# Nanobody design against a Sphingobacteriaceae ribonuclease inhibitor

The target is a ribonuclease inhibitor from Sphingobacteriaceae, possibly a single domain of it.

Target sequence: MNTNNNKTILTIYLDGSTITSIPSFYKQINEQLMQEEDWQLGESLDALDDVLYGGYGKWKNYDLLEIVWKDIAVSERALGIEATKAYYEAKPGAGSAYNQDFVKEKLKQLEEGTGQTYFEMVMEIIESHRDRVSLTKKS

Starting nanobody, numbered sequentially rather than by an antibody scheme: EVQLVESGGGLVQTGDSLRLSCAASGSASNFFLMAWFRQAPGKQRELVARVSVTGREQYADFAKVRFTISRDTAKQTVYLQMSSLRPEDTAVYYCAVTGNQEVYWGQGTQVTVSS

Backbone model:
């Protein structure tokens, strides 16, 4: 293991101009971080959180991860309000009375401005790992 | 538990400026979204502005020119600078913060703009 002055860094690149959907976002995450594994991440925020923790995947062998997100504004729009509504409406169990109330509340929060878009939920997860993971935004 | 404390409201005259502040406490994590809402008598509560931990700001149309939202992430505090106030800005102004899909509301601070 390197000393603090000699920390190793893995830099990965997300091409935001081609991140046009939730599946395409995870496709790039898998391409950048999971090439050395014989399995791939599912398309979930929990899976994103797990890979950024660093217990598996390519960056497990590094001290720090740098994410360079090119054309991030395109990704932000693509993972915005409409993608997030579709995300909540597609969740398993959305048709039950209990889950209908949950989905309705999340949709209300999005419309009024207190809710997070999928892009914002991704950014919150990245921010929660800021001790070892950095994000460089390119607009 | 998360607590929100708004301050800075009051009675002012048309054309005056006011700065509202809202300090959030009781969370180990930064809130992703901090926002200001307002509710005038007999009207529904409406968004004024919001700002994310990454600095992205969003404004209601009526606020785009006259109001500025900002945050101090170290203090977990959000501000609303209101300029060129008009009587129609009279409302209770509420702070709201969002993190991990939970929304927390303040008690509100009254802003009254006299002609």
């Amino acid at each position: 293991m390197n000393t603090n002055n000699n920390k190793t860094i893995l830099t990965i690149y997300l091409d935001g101009s081609t991140i046009t959907s939730i599946p395409s976002f995870y496709k790039q995450i898998n391409e950048q971080l999971m090439q050395e594994e014989d399995w791939q991440l599912g398309e979930s925020l929990d899976a994103l959180d797990d890979v950024l923790y660093g217990g598996y995947g390519k960056w497990k062998n590094y001290d720090l991860l740098e994410i360079v997100w090119k054309d991030i504004a395109v990704s932000e729009r693509a993972l915005g309000i409409e993608a997030t509504k579709a995300y909540y409406e597609a969740k398993p169990g959305a048709g039950s009375a209990y889950n209908q109330d949950f989905v309705k509340e999340k949709l209300k929060q999005l419309e009024e401005g207190t809710g997070q878009t999928y892009f914002e939920m991704v950014m919150e997860i990245i921010e929660s790992h800021r001790d070892r993971v950095s994000l460089t935004k390119k607009s | 538990e998360v607590q929100l404390v708004e301050s800075g409201g009051g009675l002012v005259q048309t054309g005056d400026s006011l700065r509202l502040s809202c300090a959030a406490s009781g969370s180990a994590s930064n809130f992703f979204l901090m926002a200001w809402f307002r509710q005038a008598p007999g009207k529904q509560r409406e968004l004024v502005a919001r700002v994310s931990v990454t600095g992205r700001e969003q404004y209601a149309d009526f606020a785009k020119v006259r109001f500025t939202i900002s945050r101090d992430t170290a203090k977990q505090t959000v501000y609303l600078q209101m300029s060129s106030l008009r009587p129609e800005d009279t409302a209770v102004y509420y702070c709201a913060v969002t993190g991990n899909q939970e929304v927390y509301w303040g008690q509100g601070t009254q802003v009254t703009v006299s002609s």

All structures and effects on binding described here are computed, not measured.

## Round 1. F32L and R56D

The binder bearing F32L and R56D is predicted to engage the target about as tightly as the starting design, which remains the reference. In CDR1, Phe32 rests on the target helix carrying Glu120, Met123 and Glu124, whereas Leu32 makes no steady contact. In CDR2, Asp56 gives up the salt bridge from Arg56 to target Glu76. New contacts may compensate: binder Phe31 meets target Met123 and Glu127, and binder Ser52 hydrogen-bonds to Glu76.

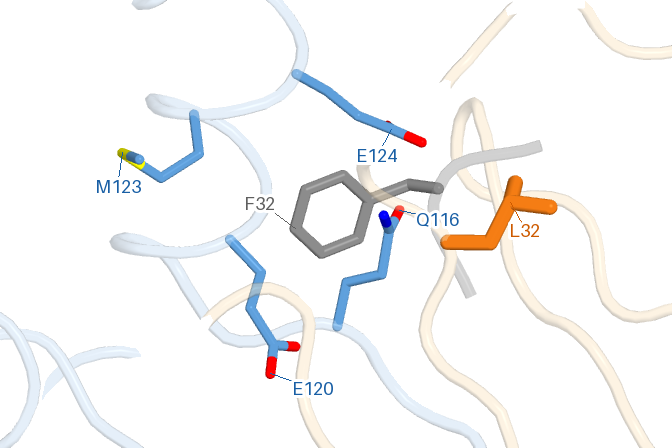
F32L beside target Gln116, Glu120, Met123 and Glu124, with the old side chain in gray, the new one in orange and target residues in blue. Dashes in these pictures mark polar contacts in a single prediction; the description keeps to bonds found in a majority of the models.

## Round 2. N30T and R50S

The N30T/R50S variant looks like a far worse binder than the reference in the prediction, with no reliable bound structure. Asn30 in CDR1 only grazes target Arg130. Arg50 in CDR2, however, forms a salt bridge with target Glu120 and hydrogen-bonds to the backbone of target loop residues Gly113 and Gly115. Serine lacks that reach and charge, making R50S the likelier cause, although the two changes are not separated.

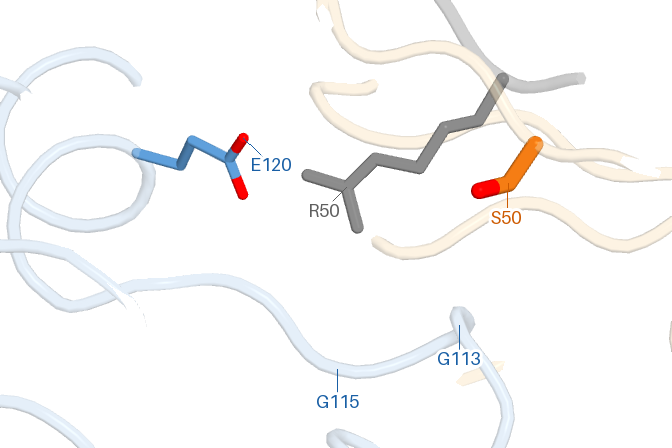
R50S with target Gly113, Gly115 and Glu120.

## Round 3. Q101L

With Q101L in place, the binder is expected to underperform the reference. Gln101 in CDR3 hydrogen-bonds to target Tyr88, lies against Met121, and makes backbone hydrogen bonds with Lys106 and Gln116. Leucine's side chain cannot hydrogen-bond, which may matter in this design, but the variant's placement is too uncertain to tell.

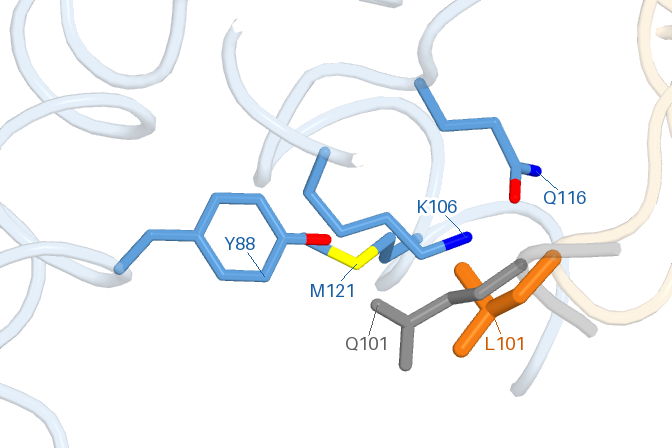
Q101L among target Tyr88, Lys106, Gln116 and Met121.

## Round 4. N30W

The binder bearing N30W is predicted to engage the target less tightly than the reference does. The CDR1 residue merely trades a glancing contact with target Arg130 for one with Glu124. Meanwhile, binder Phe32 leaves target Met123, and binder Gln101 loses its bond to target Tyr88. The bulky indole may disturb existing contacts while adding little of its own.

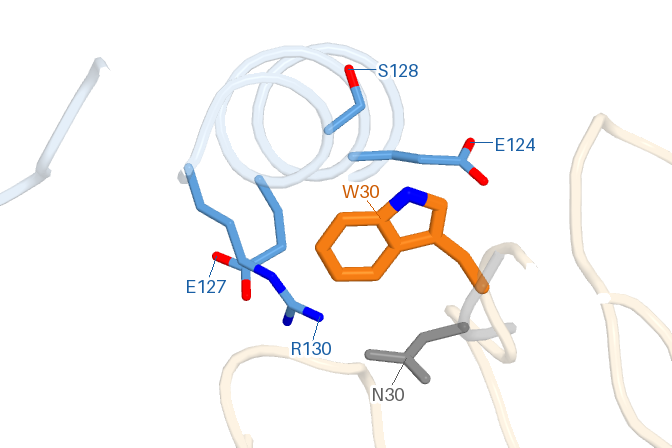
N30W near target Glu124, Glu127, Ser128 and Arg130.

## Round 5. G99R

The G99R variant is modelled as a better binder than the reference and replaces it. Like the glycine before it, Arg99 in CDR3 only brushes target Gln116 and Glu124, so its direct contacts do not explain the gain, though a positive charge plausibly suits this acidic helix. Elsewhere, binder Phe32 withdraws from the helix, while Phe31, Leu33 and Val53 settle against target Glu127, Thr114 and Glu120, respectively.

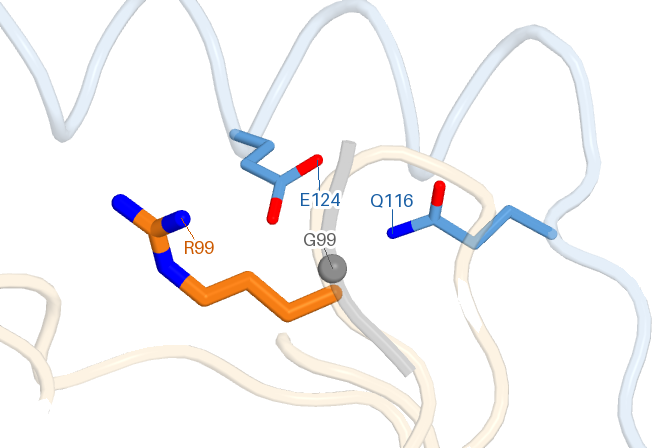
G99R beside target Gln116 and Glu124.

## Round 6. Q101P

With Q101P in place, the binder is predicted to fall far short of the reference, and no dependable complex emerges. Proline has neither the side-chain amide that reaches target Tyr88 nor a backbone NH. It also restricts the loop's shape, so it probably disrupts the backbone bonding of CDR3 with target Lys106 and Gln116.

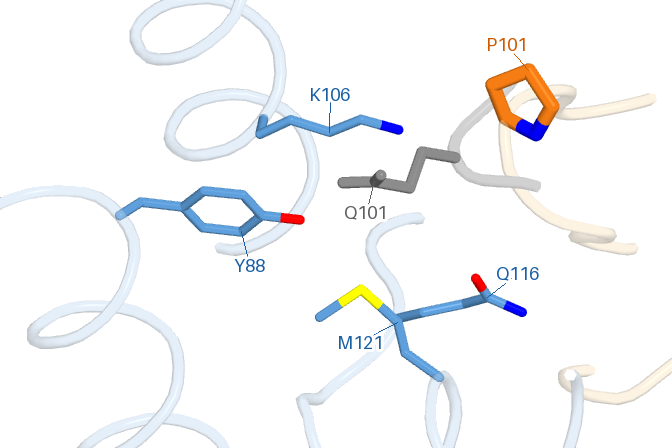
Q101P among target Tyr88, Lys106, Gln116 and Met121.

## Round 7. S29D and F32M

The binder bearing S29D and F32M, both in CDR1, is computed to engage the target more tightly than the reference does, and both changes are kept. Where Phe32 has no stable contact, flexible Met32 spreads across target Gln116, Glu120, Met123 and Glu124. Ser29 only skims target Glu127; Asp29 brings a like charge close to it but forms a salt bridge with target Arg130. Binder Asn30 also gains a hydrogen bond to Glu127. Neither change can be credited alone.

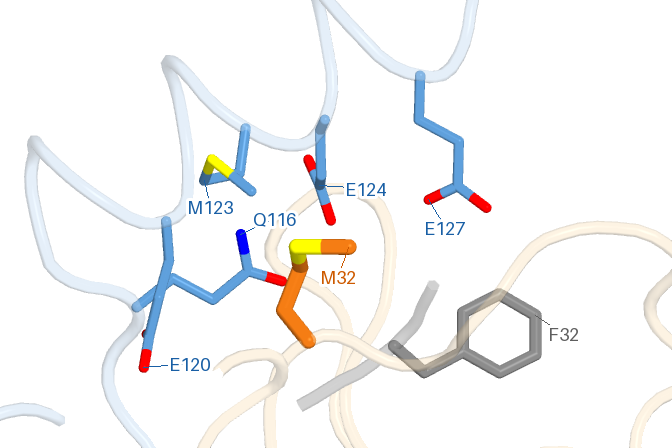
F32M with target Gln116, Glu120, Met123, Glu124 and Glu127.

## Round 8. S52M

The S52M variant looks like a much worse binder than the reference in the model. Ser52 in CDR2 hydrogen-bonds to target Glu76, whereas Met52 lies against target Glu120. Binder Arg56 regains a salt bridge with Glu76, but CDR1 loses the Asp29 bridge to target Arg130 and the Leu33 contact with target Thr114. The longer, nonpolar side chain may push the binder out of position.

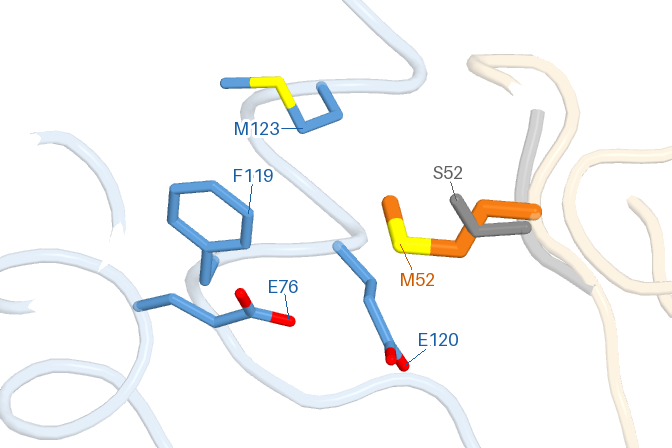
S52M with target Glu76, Phe119, Glu120 and Met123, the old binder laid onto the new pose.

## Round 9. D29G and Q101L

With D29G and Q101L in place, the binder is predicted to outbind the reference, and this variant takes over. Gly29 gives up the salt bridge with target Arg130 but removes the negative charge beside Glu127. Leu101 loses the bond to target Tyr88, yet nestles against Gln116 and Met121 and makes backbone hydrogen bonds with Lys106 and Gln116. Since Q101L alone fares worse in round 3, either D29G outweighs its cost or the intervening changes make leucine suitable.

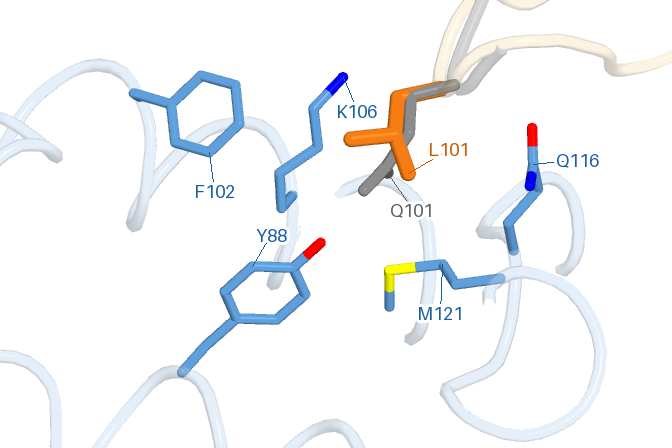
Q101L among target Tyr88, Phe102, Lys106, Gln116 and Met121.

## Round 10. R56Y

The binder bearing R56Y is expected to engage the target more tightly than the reference does and becomes the new reference. Both Arg56 and Tyr56 lie against target Glu76 and Arg77, with no salt bridge at this stage. Tyrosine may offer a broad surface without setting a positive charge beside Arg77. Nearby, binder Arg50 recovers its bond to the target Gly115 backbone, and binder Ser52 and Thr54 gain contacts with target Glu120 and Lys137, respectively.

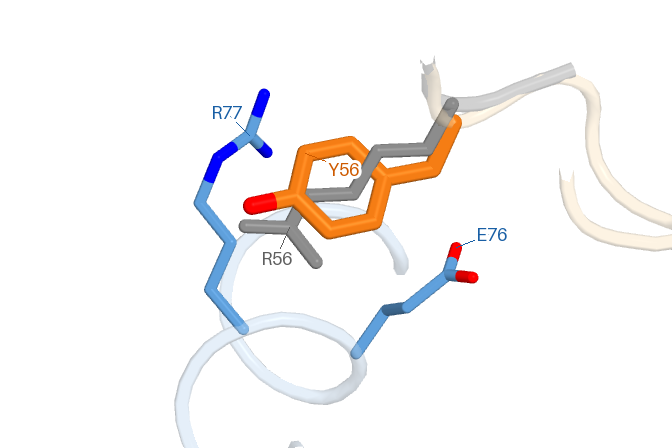
R56Y against target Glu76 and Arg77.

## Round 11. N100R

The N100R variant is modelled as neither a better nor a worse binder than the reference and is not retained. Asparagine and arginine at this CDR3 position make the same backbone hydrogen bonds with target Gln116 and Glu124. The added charge finds no partner, suggesting that the main chain does the work here.

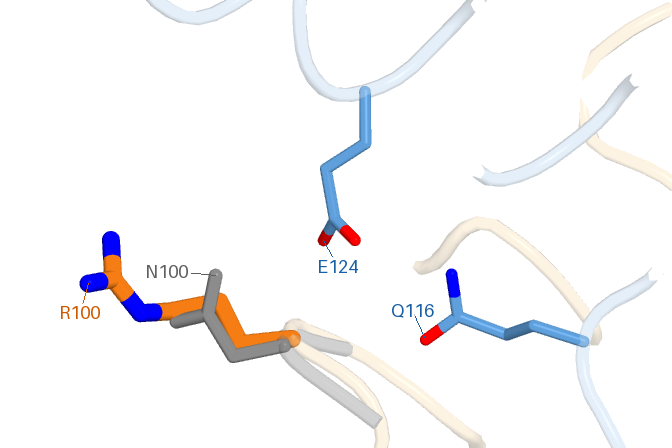
N100R beside target Gln116 and Glu124.

## Round 12. L101Y

With L101Y in place, the binder is predicted to underperform the reference. Tyr101 still touches target Gln116 and Met121, but loses leucine's contact with Lys106 and the backbone hydrogen bonds with Lys106 and Gln116. Binder Thr98 also loses its bond to target Thr114, and binder Arg99 loses the salt bridge it now makes with target Glu127. The ring may be too large for CDR3 to seat closely.

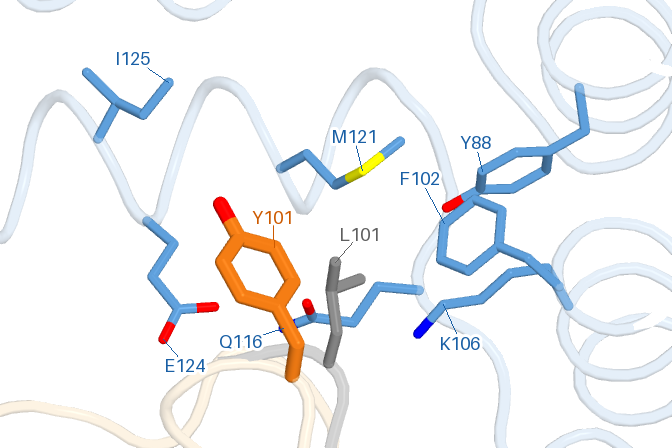
L101Y among target Tyr88, Phe102, Lys106, Gln116, Met121, Glu124 and Ile125.

## Round 13. M32Y

The binder bearing M32Y is computed to engage the target far less tightly than the reference does. Met32 covers target Gln116, Met123 and Glu124, whereas Tyr32 keeps only Glu124 and reaches along the helix to hydrogen-bond with Glu127. Binder Asn30 loses its own hold on Glu127, so the rigid ring seems to displace one interaction while abandoning others.

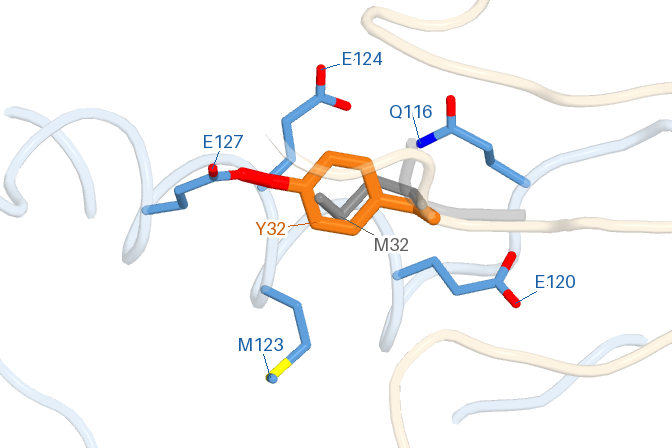
M32Y with target Gln116, Glu120, Met123, Glu124 and Glu127.

## Round 14. M32L

The M32L variant looks like a worse binder than the reference in the prediction. Leu32 keeps target Gln116 and Glu124 but misses Met123, perhaps because it is shorter and branched. Binder Arg50 and Thr98 also lose their bonds to the backbone of target Gly115 and Thr114, respectively, and new CDR3 bonds to target Gln116 apparently do not make up the difference.

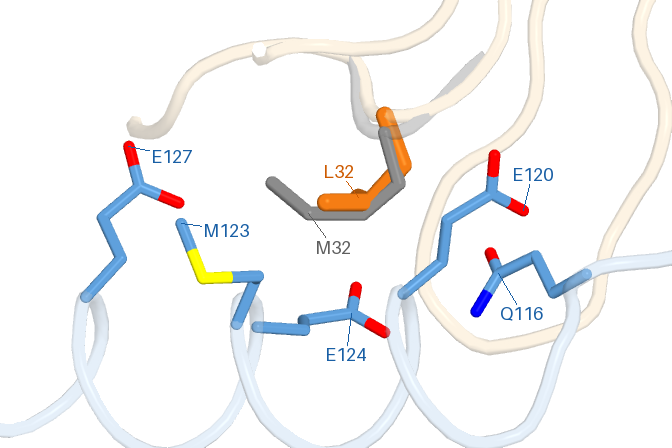
M32L with target Gln116, Glu120, Met123, Glu124 and Glu127.

## Round 15. S52Y

With S52Y in place, the binder is expected to lag far behind the reference, and it cannot be placed on the target with confidence. Ser52 hydrogen-bonds to target Glu76 while resting against Glu120. Tyrosine also has a hydroxyl, but holds it much farther out. Together with S52M, this suggests that the site has little room.

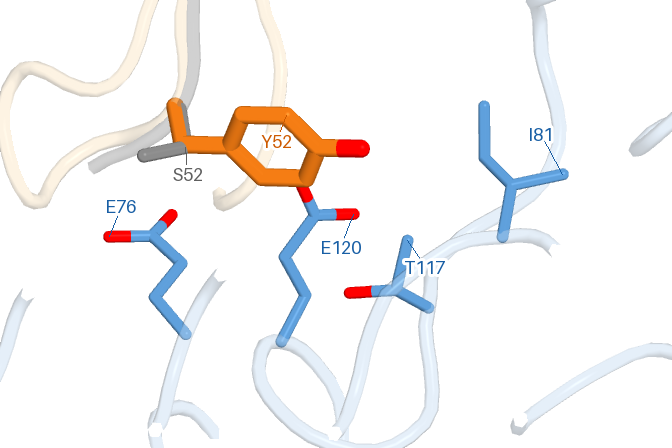
S52Y with target Glu76, Ile81, Thr117 and Glu120, the variant laid onto the earlier design's pose.

## The final design and what the target favors

The best design is that of round 10, carrying S29G, F32M, R56Y, G99R and Q101L relative to the start. It is predicted to bind far better than the start, with a confidently modelled interface.

Final sequence: EVQLVESGGGLVQTGDSLRLSCAASGSAGNFMLMAWFRQAPGKQRELVARVSVTGYEQYADFAKVRFTISRDTAKQTVYLQMSSLRPEDTAVYYCAVTRNLEVYWGQGTQVTVSS

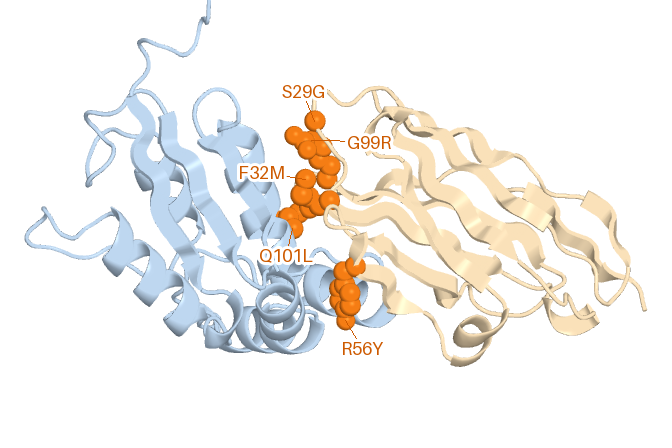
The final complex, with the target in pale blue, the binder in pale orange and side chains that differ from the start as orange spheres.

The predictions favor a binder that grips both the target's acidic helix and the loop preceding it. Binder Arg50 links the two, pairing with Glu120 and bonding to the Gly113 and Gly115 backbone. Binder Arg99 ends up bridging target Glu124 and Glu127, while binder Asn30 hydrogen-bonds to Glu127. Binder Leu33, Phe37, Thr98, Val103 and Trp105 gather around target Thr114, although none of them is varied here.

Elsewhere, the models prefer a flexible methionine at binder position 32 against target Met123, a small serine at 52 bonded to target Glu76, and a tyrosine at 56 over target Glu76 and Arg77. Binder positions 100 and 101 contribute backbone hydrogen bonds, and Leu101, gained together with Gly29, fits against target Met121. Extra positive charge at 100 brings no predicted benefit. The predictions argue against tryptophan at 30, tyrosine or leucine in place of Met32, bulky residues at 52, proline or tyrosine at 101 and, probably, the loss of Arg50.